A tryptophan, the only one in the target, lay among the mostly nonpolar helical residues of this binding site on FliS, a flagellar secretion chaperone from Nevskiaceae. The binder was a helical miniprotein of 82 residues.

Target sequence: MSSAALDYYRATSAHAGVEAATPHKLVEMLYAGILERLITARGAIGHGDRQTKLRALSSALAIVEHLRLSLDHVSGGEIARNLDALYDYMGRRLLQANLHDDVDAIDELLDLTRRIKSAWDAIAPMA

Starting binder sequence: NKIKELVEKFEEKYKEFLEEFKKGASKEKLIEIAKEMVKISDEAHEAMVEEYKKGGDIPFEEIFKKYSNGLMIAVVLILSID

In silico complex, binder last:
């Protein structure tokens, strides 16, 4: 199971990416990574390419799982629990998509992830 | 010390966001506060990079985690307004 997205996040925050990625940019890149993998998996299902599907969905799940494990429950309280539930839901839908080639689950995840990323992009500071 | 000041400034702005949200502030007002939170986190990032270059021991993952969580909570709350 690939953890390339997780390794990218760690490298960006701890080493080579320290100067290149602010907290806002790093999260933006993680959500962009989820979107890319969902799009790849959707195409792979359509072509019957099980290996590409597996790699893409496993990588997307790793990103979601990392986001979930990064939650600060001490500071975030109920809101962190709500966000945890959201990431848990996303993980369950990714598993559904993988096990059953469920394109509807992928499309739901695409819509959800695009909505979050759009709002995330909207809070970027202006010049 | 500068990094601690910026972390505290971020936490104060985050509390301001939550208070305005509870008061029913407009989406535009909440986005404005969230943009300020991002600006503070960018300033903190710059300070952390500078201290790292001087050989300082900076807990990047812990601080990134706090900023990314606060920003994501703000985004989720903004999305809930419809």
């Amino acid at each position: 199971m690939s953890s390339a997205a997780l390794d990218y996040y760690r490298a960006t925050s701890a080493h080579a990416g320290v100067e290149a990625a602010t907290p806002h940019k790093l999260v933006e890149m993680l959500y962009a990574g989820i979107l890319e993998r969902l799009i790849t998996a959707r195409g792979a299902i359509g072509h019957g390419d099980r290996q590409t599907k597996l790699r893409a969905l496993s990588s997307a799940l790793a990103i979601v799982e990392h986001l979930r494990l990064s939650l600060d429950h001490v500071s975030g309280g109920e809101i962190a629990r709500n966000l945890d539930a959201l990431y848990d839901y996303m993980g369950r839908r990714l598993l559904q998509a993988n096990l059953h080639d469920d394109v509807d689950a992928i499309d739901e995840l695409l819509d959800l992830t695009r909505r979050i990323k759009s709002a995330w992009d909207a809070i970027a500071p202006m010049a | 010390n500068k990094i601690k000041e910026l972390v505290e400034k971020f936490e104060e702005k985050y509390k301001e966001f939550l208070e305005e949200f509870k008061k029913g502030a407009s989406k535009e007002k909440l986005i404005e506060i969230a943009k300020e939170m991002v600006k503070i986190s960018d300033e903190a990032h710059e300070a952390m990079v500078e201290e790292y270059k001087k050989g300082g021991d900076i807990p990047f993952e812990e601080i990134f985690k706090k900023y990314s969580n606060g920003l994501m909570i703000a985004v989720v709350l903004i999305l809930s307004i419809d």

All structures and outcomes here were computed rather than measured, so real binding may differ. Each variant was made from the parent, meaning the best design up to that point, and ranked against it. Edits always refer to binder residues. At the start, the binder's second helix lay along target Thr22 to His24 and Ile123, while its third helix covered target Trp120 and reached the stretch from Ser70 to Asp72.

The variant p.His45Leu + p.Met72Tyr + p.Val75Ile ranked far lower than the starting design. In the parent, binder His45 had rested against target Thr22 and Pro23, while binder Met72 and Val75 both met target Trp120. Larger side chains may have crowded the tryptophan, but the variant could not be placed reliably on the target, and no single edit could be blamed.

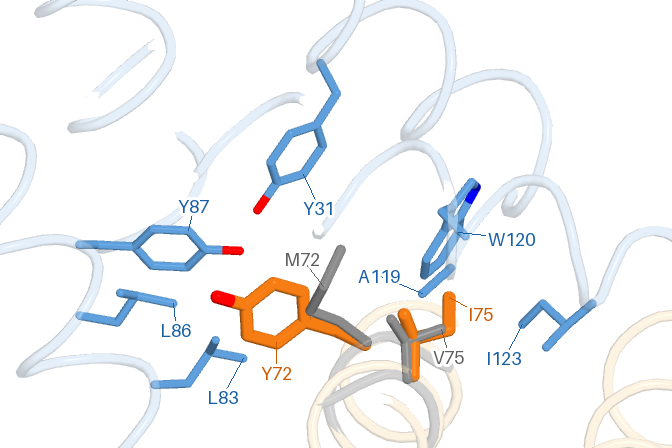
The edits p.Met72Tyr + p.Val75Ile, overlaid on the parent's pose, with old side chains in gray, new ones in orange and target residues, including Tyr31, Leu83 and Trp120, in blue. Throughout, dashed lines are the polar contacts of just the one model drawn; a bond that most other predictions lack is treated as absent in the text.

On its own, p.His45Ile ranked lower. It put a branched hydrocarbon in place of the flat, polar ring beside target Thr22 and Pro23. The binding arrangement became uncertain, so a poor match in shape or polarity was only an inference.

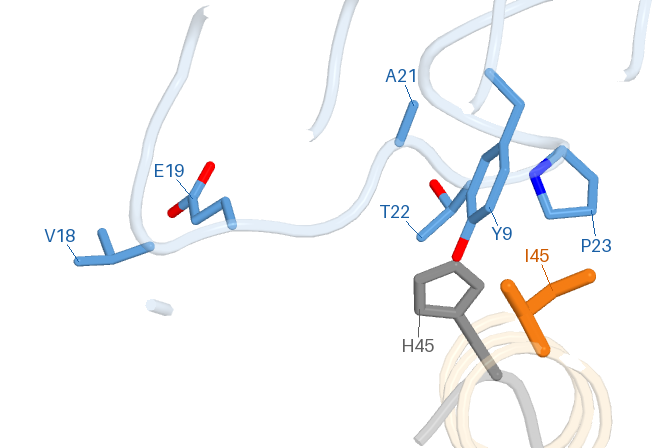
The edit p.His45Ile near target Ala21, Thr22 and Pro23.

With p.Phe64Tyr, the design ranked higher and became the parent. The ring, on the third helix, kept its contacts with target Pro23 and Leu26 and gained a hydrogen bond to the backbone of target Ala21. The hydroxyl probably helped by adding a polar anchor without disturbing the aromatic fit.

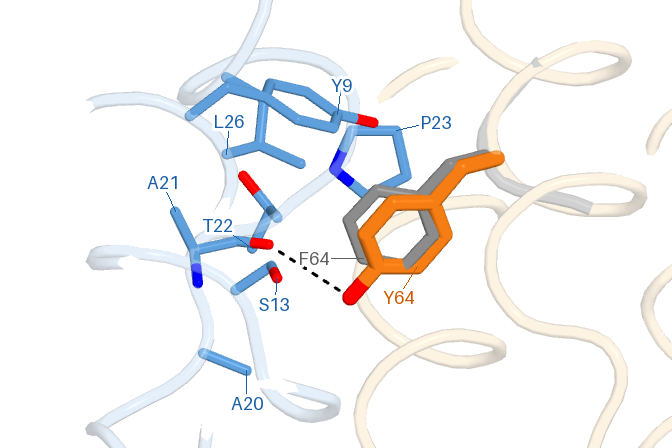
The edit p.Phe64Tyr with target Ala21, Pro23 and Leu26.

The combination p.Val38Ile + p.Tyr64Phe + p.Asn69Ile ranked far lower. It enlarged a valine that had touched target His24, Ile123 and Pro125, removed the new hydroxyl, and replaced an asparagine that had hydrogen-bonded to the backbone of target Ser70 and Asp72. Losing those polar anchors was a plausible cause, though there was no dependable structure to check.

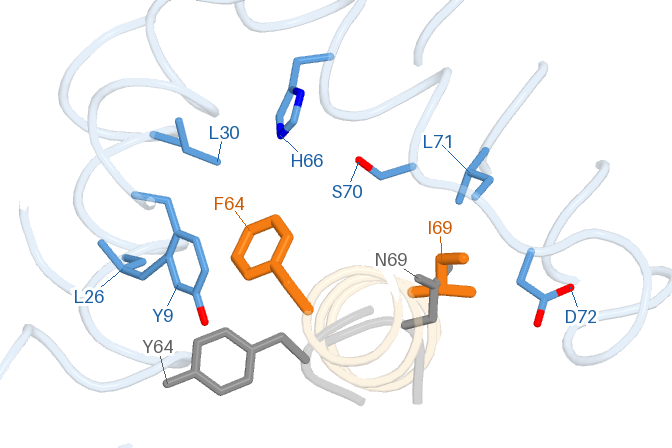
The edits p.Tyr64Phe + p.Asn69Ile with target Leu26, Ser70 and Asp72.

The edit p.Ile73Ser left the rank about the same and was not kept. Serine still touched target Ile79, as isoleucine had, which suggested that the isoleucine's extra nonpolar bulk was contributing little at this spot on the third helix.

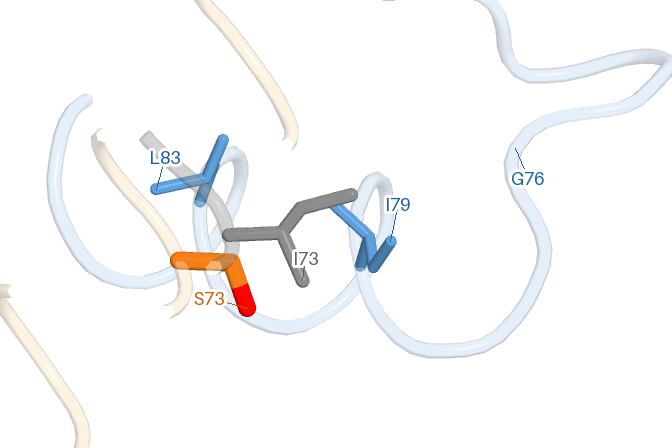
The edit p.Ile73Ser beside target Gly76, Ile79 and Leu83.

A far lower rank followed p.Leu71Asp. The leucine, on the third helix, had lain against target Trp120, and the variant had no well-defined placement. A carboxylate is costly to strip of water, and the largely nonpolar tryptophan probably offered little in return.

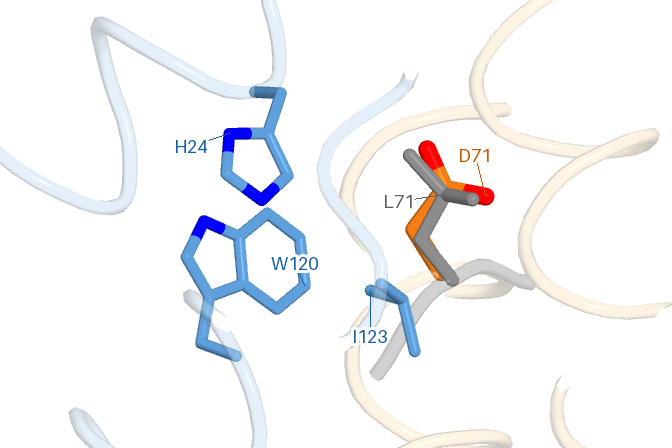
The edit p.Leu71Asp with target His24, Trp120 and Ile123.

The variant p.Lys35Arg + p.Tyr52Lys + p.Ser68Thr ranked higher, and all three edits were carried forward. Binder Arg35 kept the lysine's contact with target Ile123, reached Met126 and hydrogen-bonded to the backbone of Ala122. Binder Lys52 formed a salt bridge with target Glu19, where tyrosine had found no lasting partner. Binder Thr68 settled against target Pro23 and Val27, whereas serine had only grazed Val27 and Trp120. Each change looked useful, but their shares could not be separated.

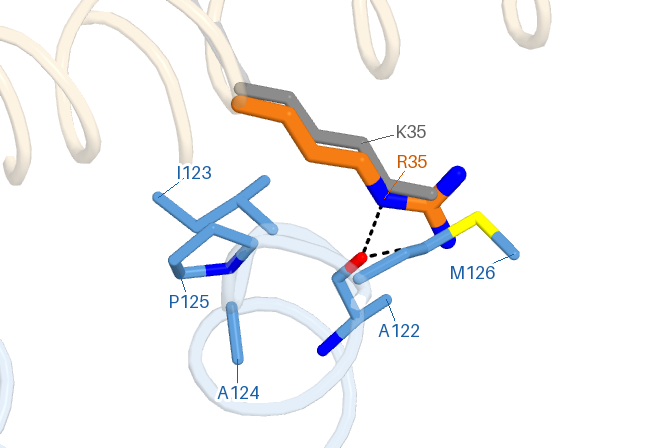
The edit p.Lys35Arg alongside target Ala122, Ile123 and Met126.

Introducing p.Ser41Asp sent the design far lower. Serine, on the second helix, had scarcely reached target Pro23, and aspartate pressed against it. Binder His45 also lost its hydrogen bond to the backbone of target Ala21. A charge beside the nonpolar proline ring may have unsettled this part of the interface.

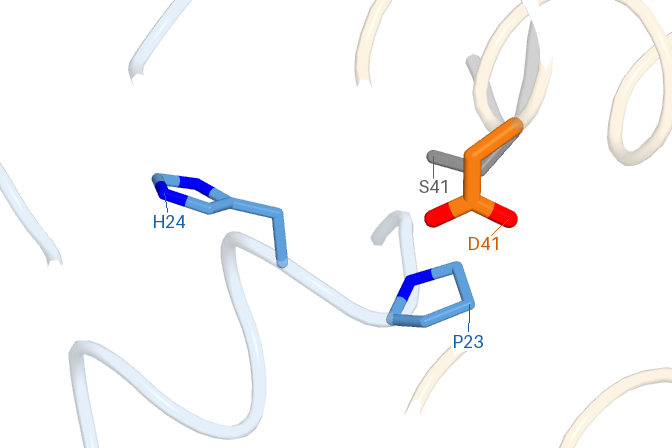
The edit p.Ser41Asp next to target Pro23 and His24.

The p.Leu71Tyr variant ranked far lower too. Tyrosine kept the contact with target Trp120 and added Pro23 and His24, while binder Tyr64 lost a hydrogen bond it had been making to the backbone of target Val18. The wider contact did not explain the drop, although the ring may have been too large or too polar for the space.

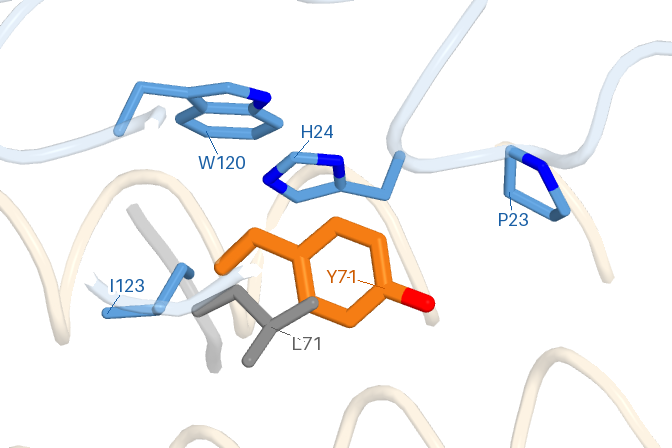
The edit p.Leu71Tyr among target Pro23, His24 and Trp120.

The design carrying p.Val76Ala ranked higher and took over as parent. Valine, on the third helix, had touched target Leu83, whereas alanine only brushed Ile79. Elsewhere, binder Leu71 gained contact with target His24, and binder His45 with target Glu19. The smaller side chain perhaps let the helices seat better, since its own contacts offered no explanation.

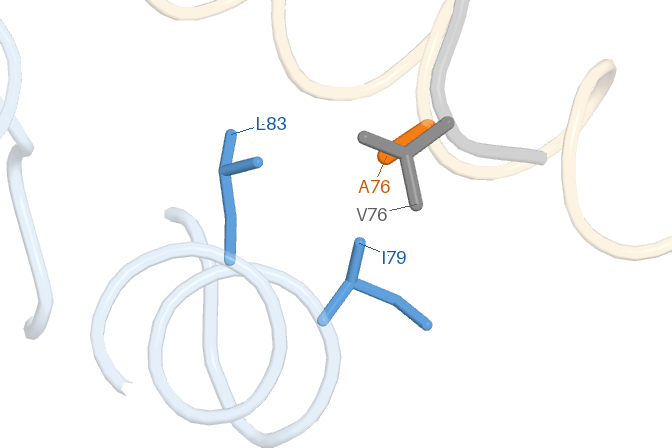
The edit p.Val76Ala opposite target Ile79 and Leu83.

With p.Ile73Tyr, the design ranked far higher, and the edit was kept. Isoleucine had met target Ile79 and Ala80. Tyrosine held on to both, extended to Gly76 and Leu83, and hydrogen-bonded to the backbone of target Asp72. Since serine had made little difference here, the benefit probably came from a ring long enough to cover the helical surface and carry a hydroxyl to the adjoining loop.

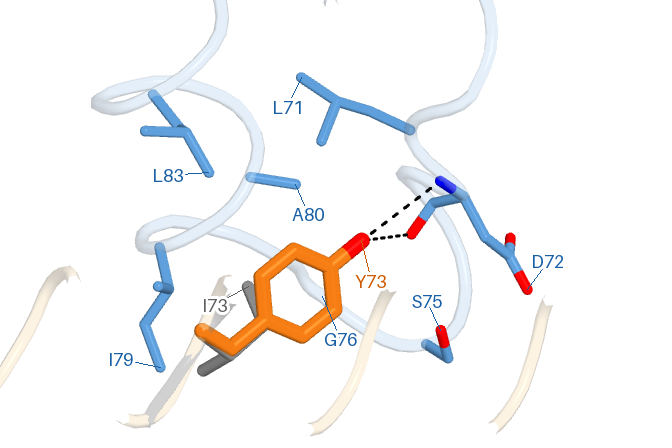
The edit p.Ile73Tyr with target Asp72, Gly76, Ile79, Ala80 and Leu83.

Together, p.Asp42Lys + p.Lys52Thr + p.Leu71Arg ranked far lower. The parent's aspartate had touched target Thr22, its lysine had paired with target Glu19, and its leucine had met target His24 and Trp120. No trustworthy complex emerged for the variant. Trouble from arginine would fit the other replacements of binder Leu71, but the charge reversal and the removal of the salt-bridging lysine could also have mattered.

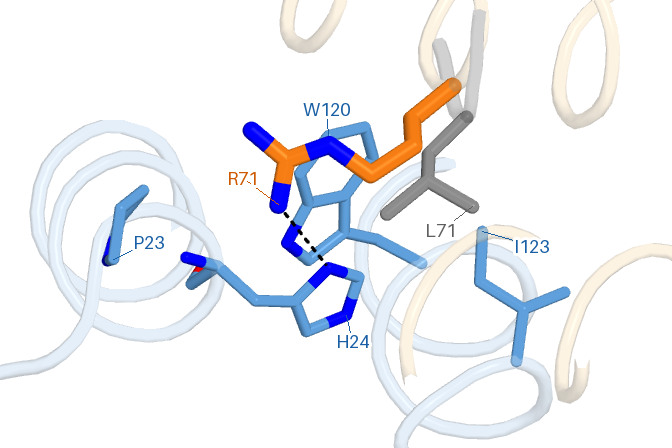
The edit p.Leu71Arg near target His24, Trp120 and Ile123.

The edit p.Val75Phe ranked lower than the parent. Like valine, phenylalanine touched target Ala119 and Trp120, but it traded Ile123 for Ile116. Along the same helix, binder Thr68 lost target Pro23 and Val27, and binder Asn69 lost its hydrogen bond to target Asp72. The ring seemed to shift the third helix, at a cost that new contacts elsewhere did not repay.

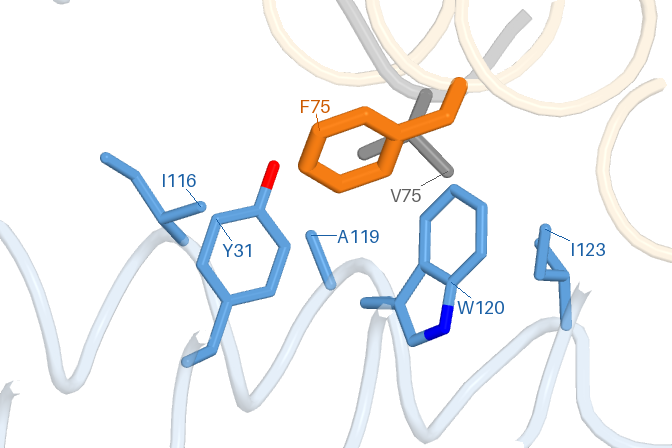
The edit p.Val75Phe with target Ile116, Ala119, Trp120 and Ile123.

For p.Val38Ile + p.His45Phe + p.Lys52Tyr, the rank was lower. Binder Ile38 kept the valine's partners. Binder Phe45 stayed against target Ala21 to Pro23 but lacked the histidine's hydrogen bonds to the backbone of Val18 and Ala21, and binder Tyr52 gave up the salt bridge with target Glu19. These polar losses were the likeliest cause, though neither was isolated.

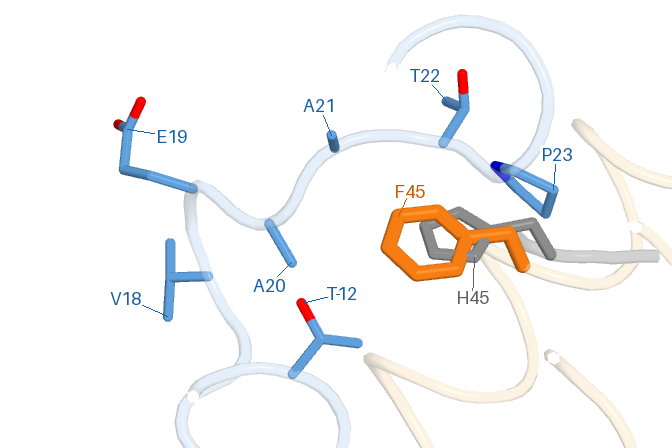
The edit p.His45Phe beside target Val18 through Pro23.

The p.Lys39Ile variant ranked roughly level with the parent, which stayed in place. Both side chains reached from the second helix to target Pro125, so that contact apparently did not depend on a positive charge.

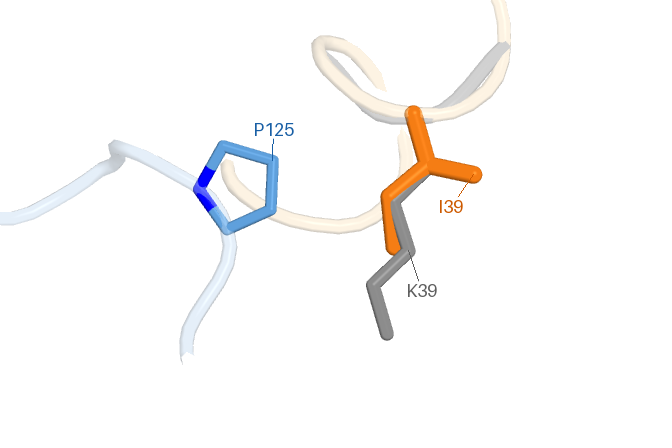
The edit p.Lys39Ile next to target Pro125.

After p.Asn69Glu, the design ranked lower. Asparagine had hydrogen-bonded to the backbone of target Ser70 and Asp72. Glutamate kept only the bond to Asp72 and brought its negative charge close to that residue's own. Repulsion probably made it a poorer partner for this loop than the shorter, neutral amide.

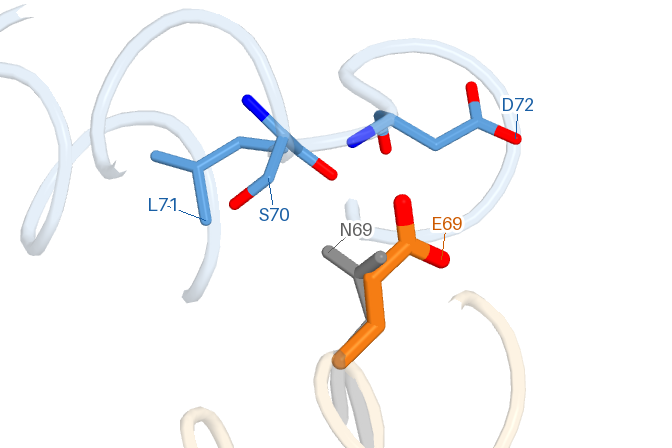
The edit p.Asn69Glu with target Ser70, Leu71 and Asp72.

The set p.Tyr14Met + p.Val38Leu + p.Tyr67Trp ranked far lower. On the first helix, binder Tyr14 had only skimmed target Ile79, and methionine made no consistent contact. Binder Leu38 exchanged target Pro125 for Ala124, while binder Trp67 touched target Pro23 as tyrosine had. Binder Ile31, Asp42 and His45 each lost an interaction, hinting that added bulk had displaced the second helix, but the responsible edit remained unclear.

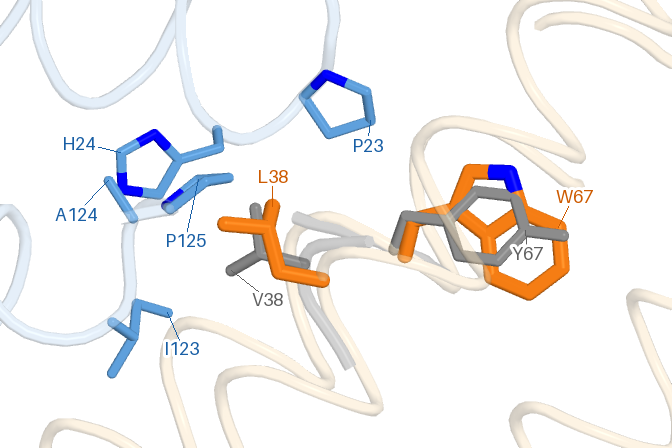
The edits p.Val38Leu + p.Tyr67Trp with target Pro23, His24 and Ile123 through Pro125.

Combining p.Arg35Lys + p.Phe60Pro + p.Tyr73Ile placed the design far lower. Binder Lys35 retained only target Ile123, and binder Ile73 only target Ile79, both without the backbone hydrogen bonds of the residues they replaced. Proline lost the phenylalanine's contacts with target Val18 and Glu19 and may also have disturbed the third helix. Undoing binder Tyr73 probably contributed, given its effect alone.

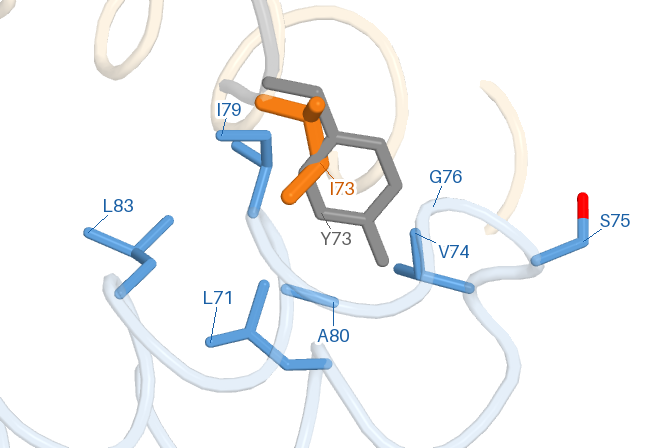
The edit p.Tyr73Ile near target Gly76, Ile79, Ala80 and Leu83.

The variant p.Lys39Arg + p.Asn69Glu + p.Met72Asn ranked far lower. Binder Arg39 left target Pro125 and hardly reached Met126, and binder Glu69 made none of the asparagine's backbone hydrogen bonds. Binder Asn72 hydrogen-bonded to target Tyr31 but gave up the methionine's contact with Trp120. The salt bridge to target Glu19 also disappeared. The drop exceeded that of p.Asn69Glu alone, so one or both of the other edits probably added to it.

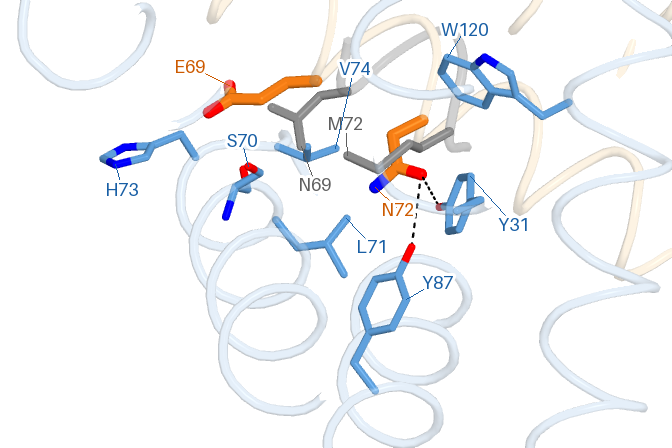
The edits p.Asn69Glu + p.Met72Asn with target Tyr31, Ser70, Val74 and Trp120.

The best design overall was p.Lys35Arg + p.Tyr52Lys + p.Phe64Tyr + p.Ser68Thr + p.Ile73Tyr + p.Val76Ala. It ranked far higher than the start, and its interface was predicted with confidence.

Final binder sequence: NKIKELVEKFEEKYKEFLEEFKKGASKEKLIEIAREMVKISDEAHEAMVEEKKKGGDIPFEEIYKKYTNGLMYAVALILSID

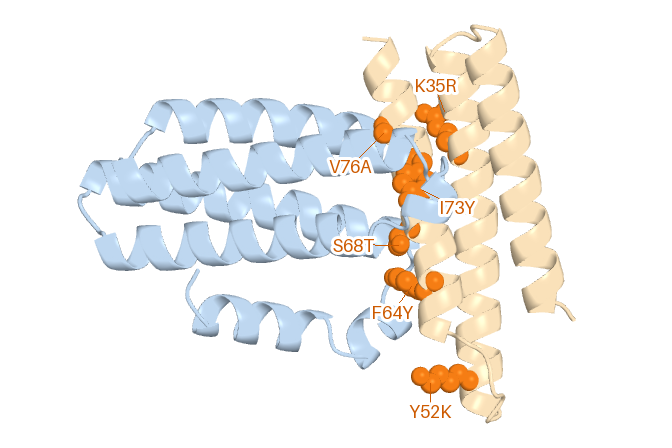
The whole final complex, with the target in pale blue, the binder in pale orange and the side chains that differ from the start as orange spheres.

Against this target, the predictions favored a nonpolar center of moderate-sized side chains, with binder Leu71, Met72 and Val75 around target Trp120, and binder Val38 against target His24 and Ile123. Around that center, they favored side chains able to hydrogen-bond to the target's backbone. The clearest cases were binder Tyr73, reaching target Asp72, and binder Tyr64, reaching target Ala21, each pairing its bond with broad ring contact. Binder His45 and Asn69 appeared to serve a similar anchoring role, and alanine was preferred to valine at binder position 76. Binder Arg35, Thr68 and Lys52, the last paired with target Glu19, were favored as a group, while binder position 39 accepted either lysine or isoleucine.

The predictions disfavored charge or an aromatic ring at binder position 71, a bulky ring at 75, and nonpolar replacements at 45. They also went against acidic side chains at binder position 41, beside target Pro23, and at binder position 69, beside target Asp72. Extra contact alone was a poor guide, as larger side chains tended to rank lower when they cost the binder its existing hydrogen bonds to the target's backbone.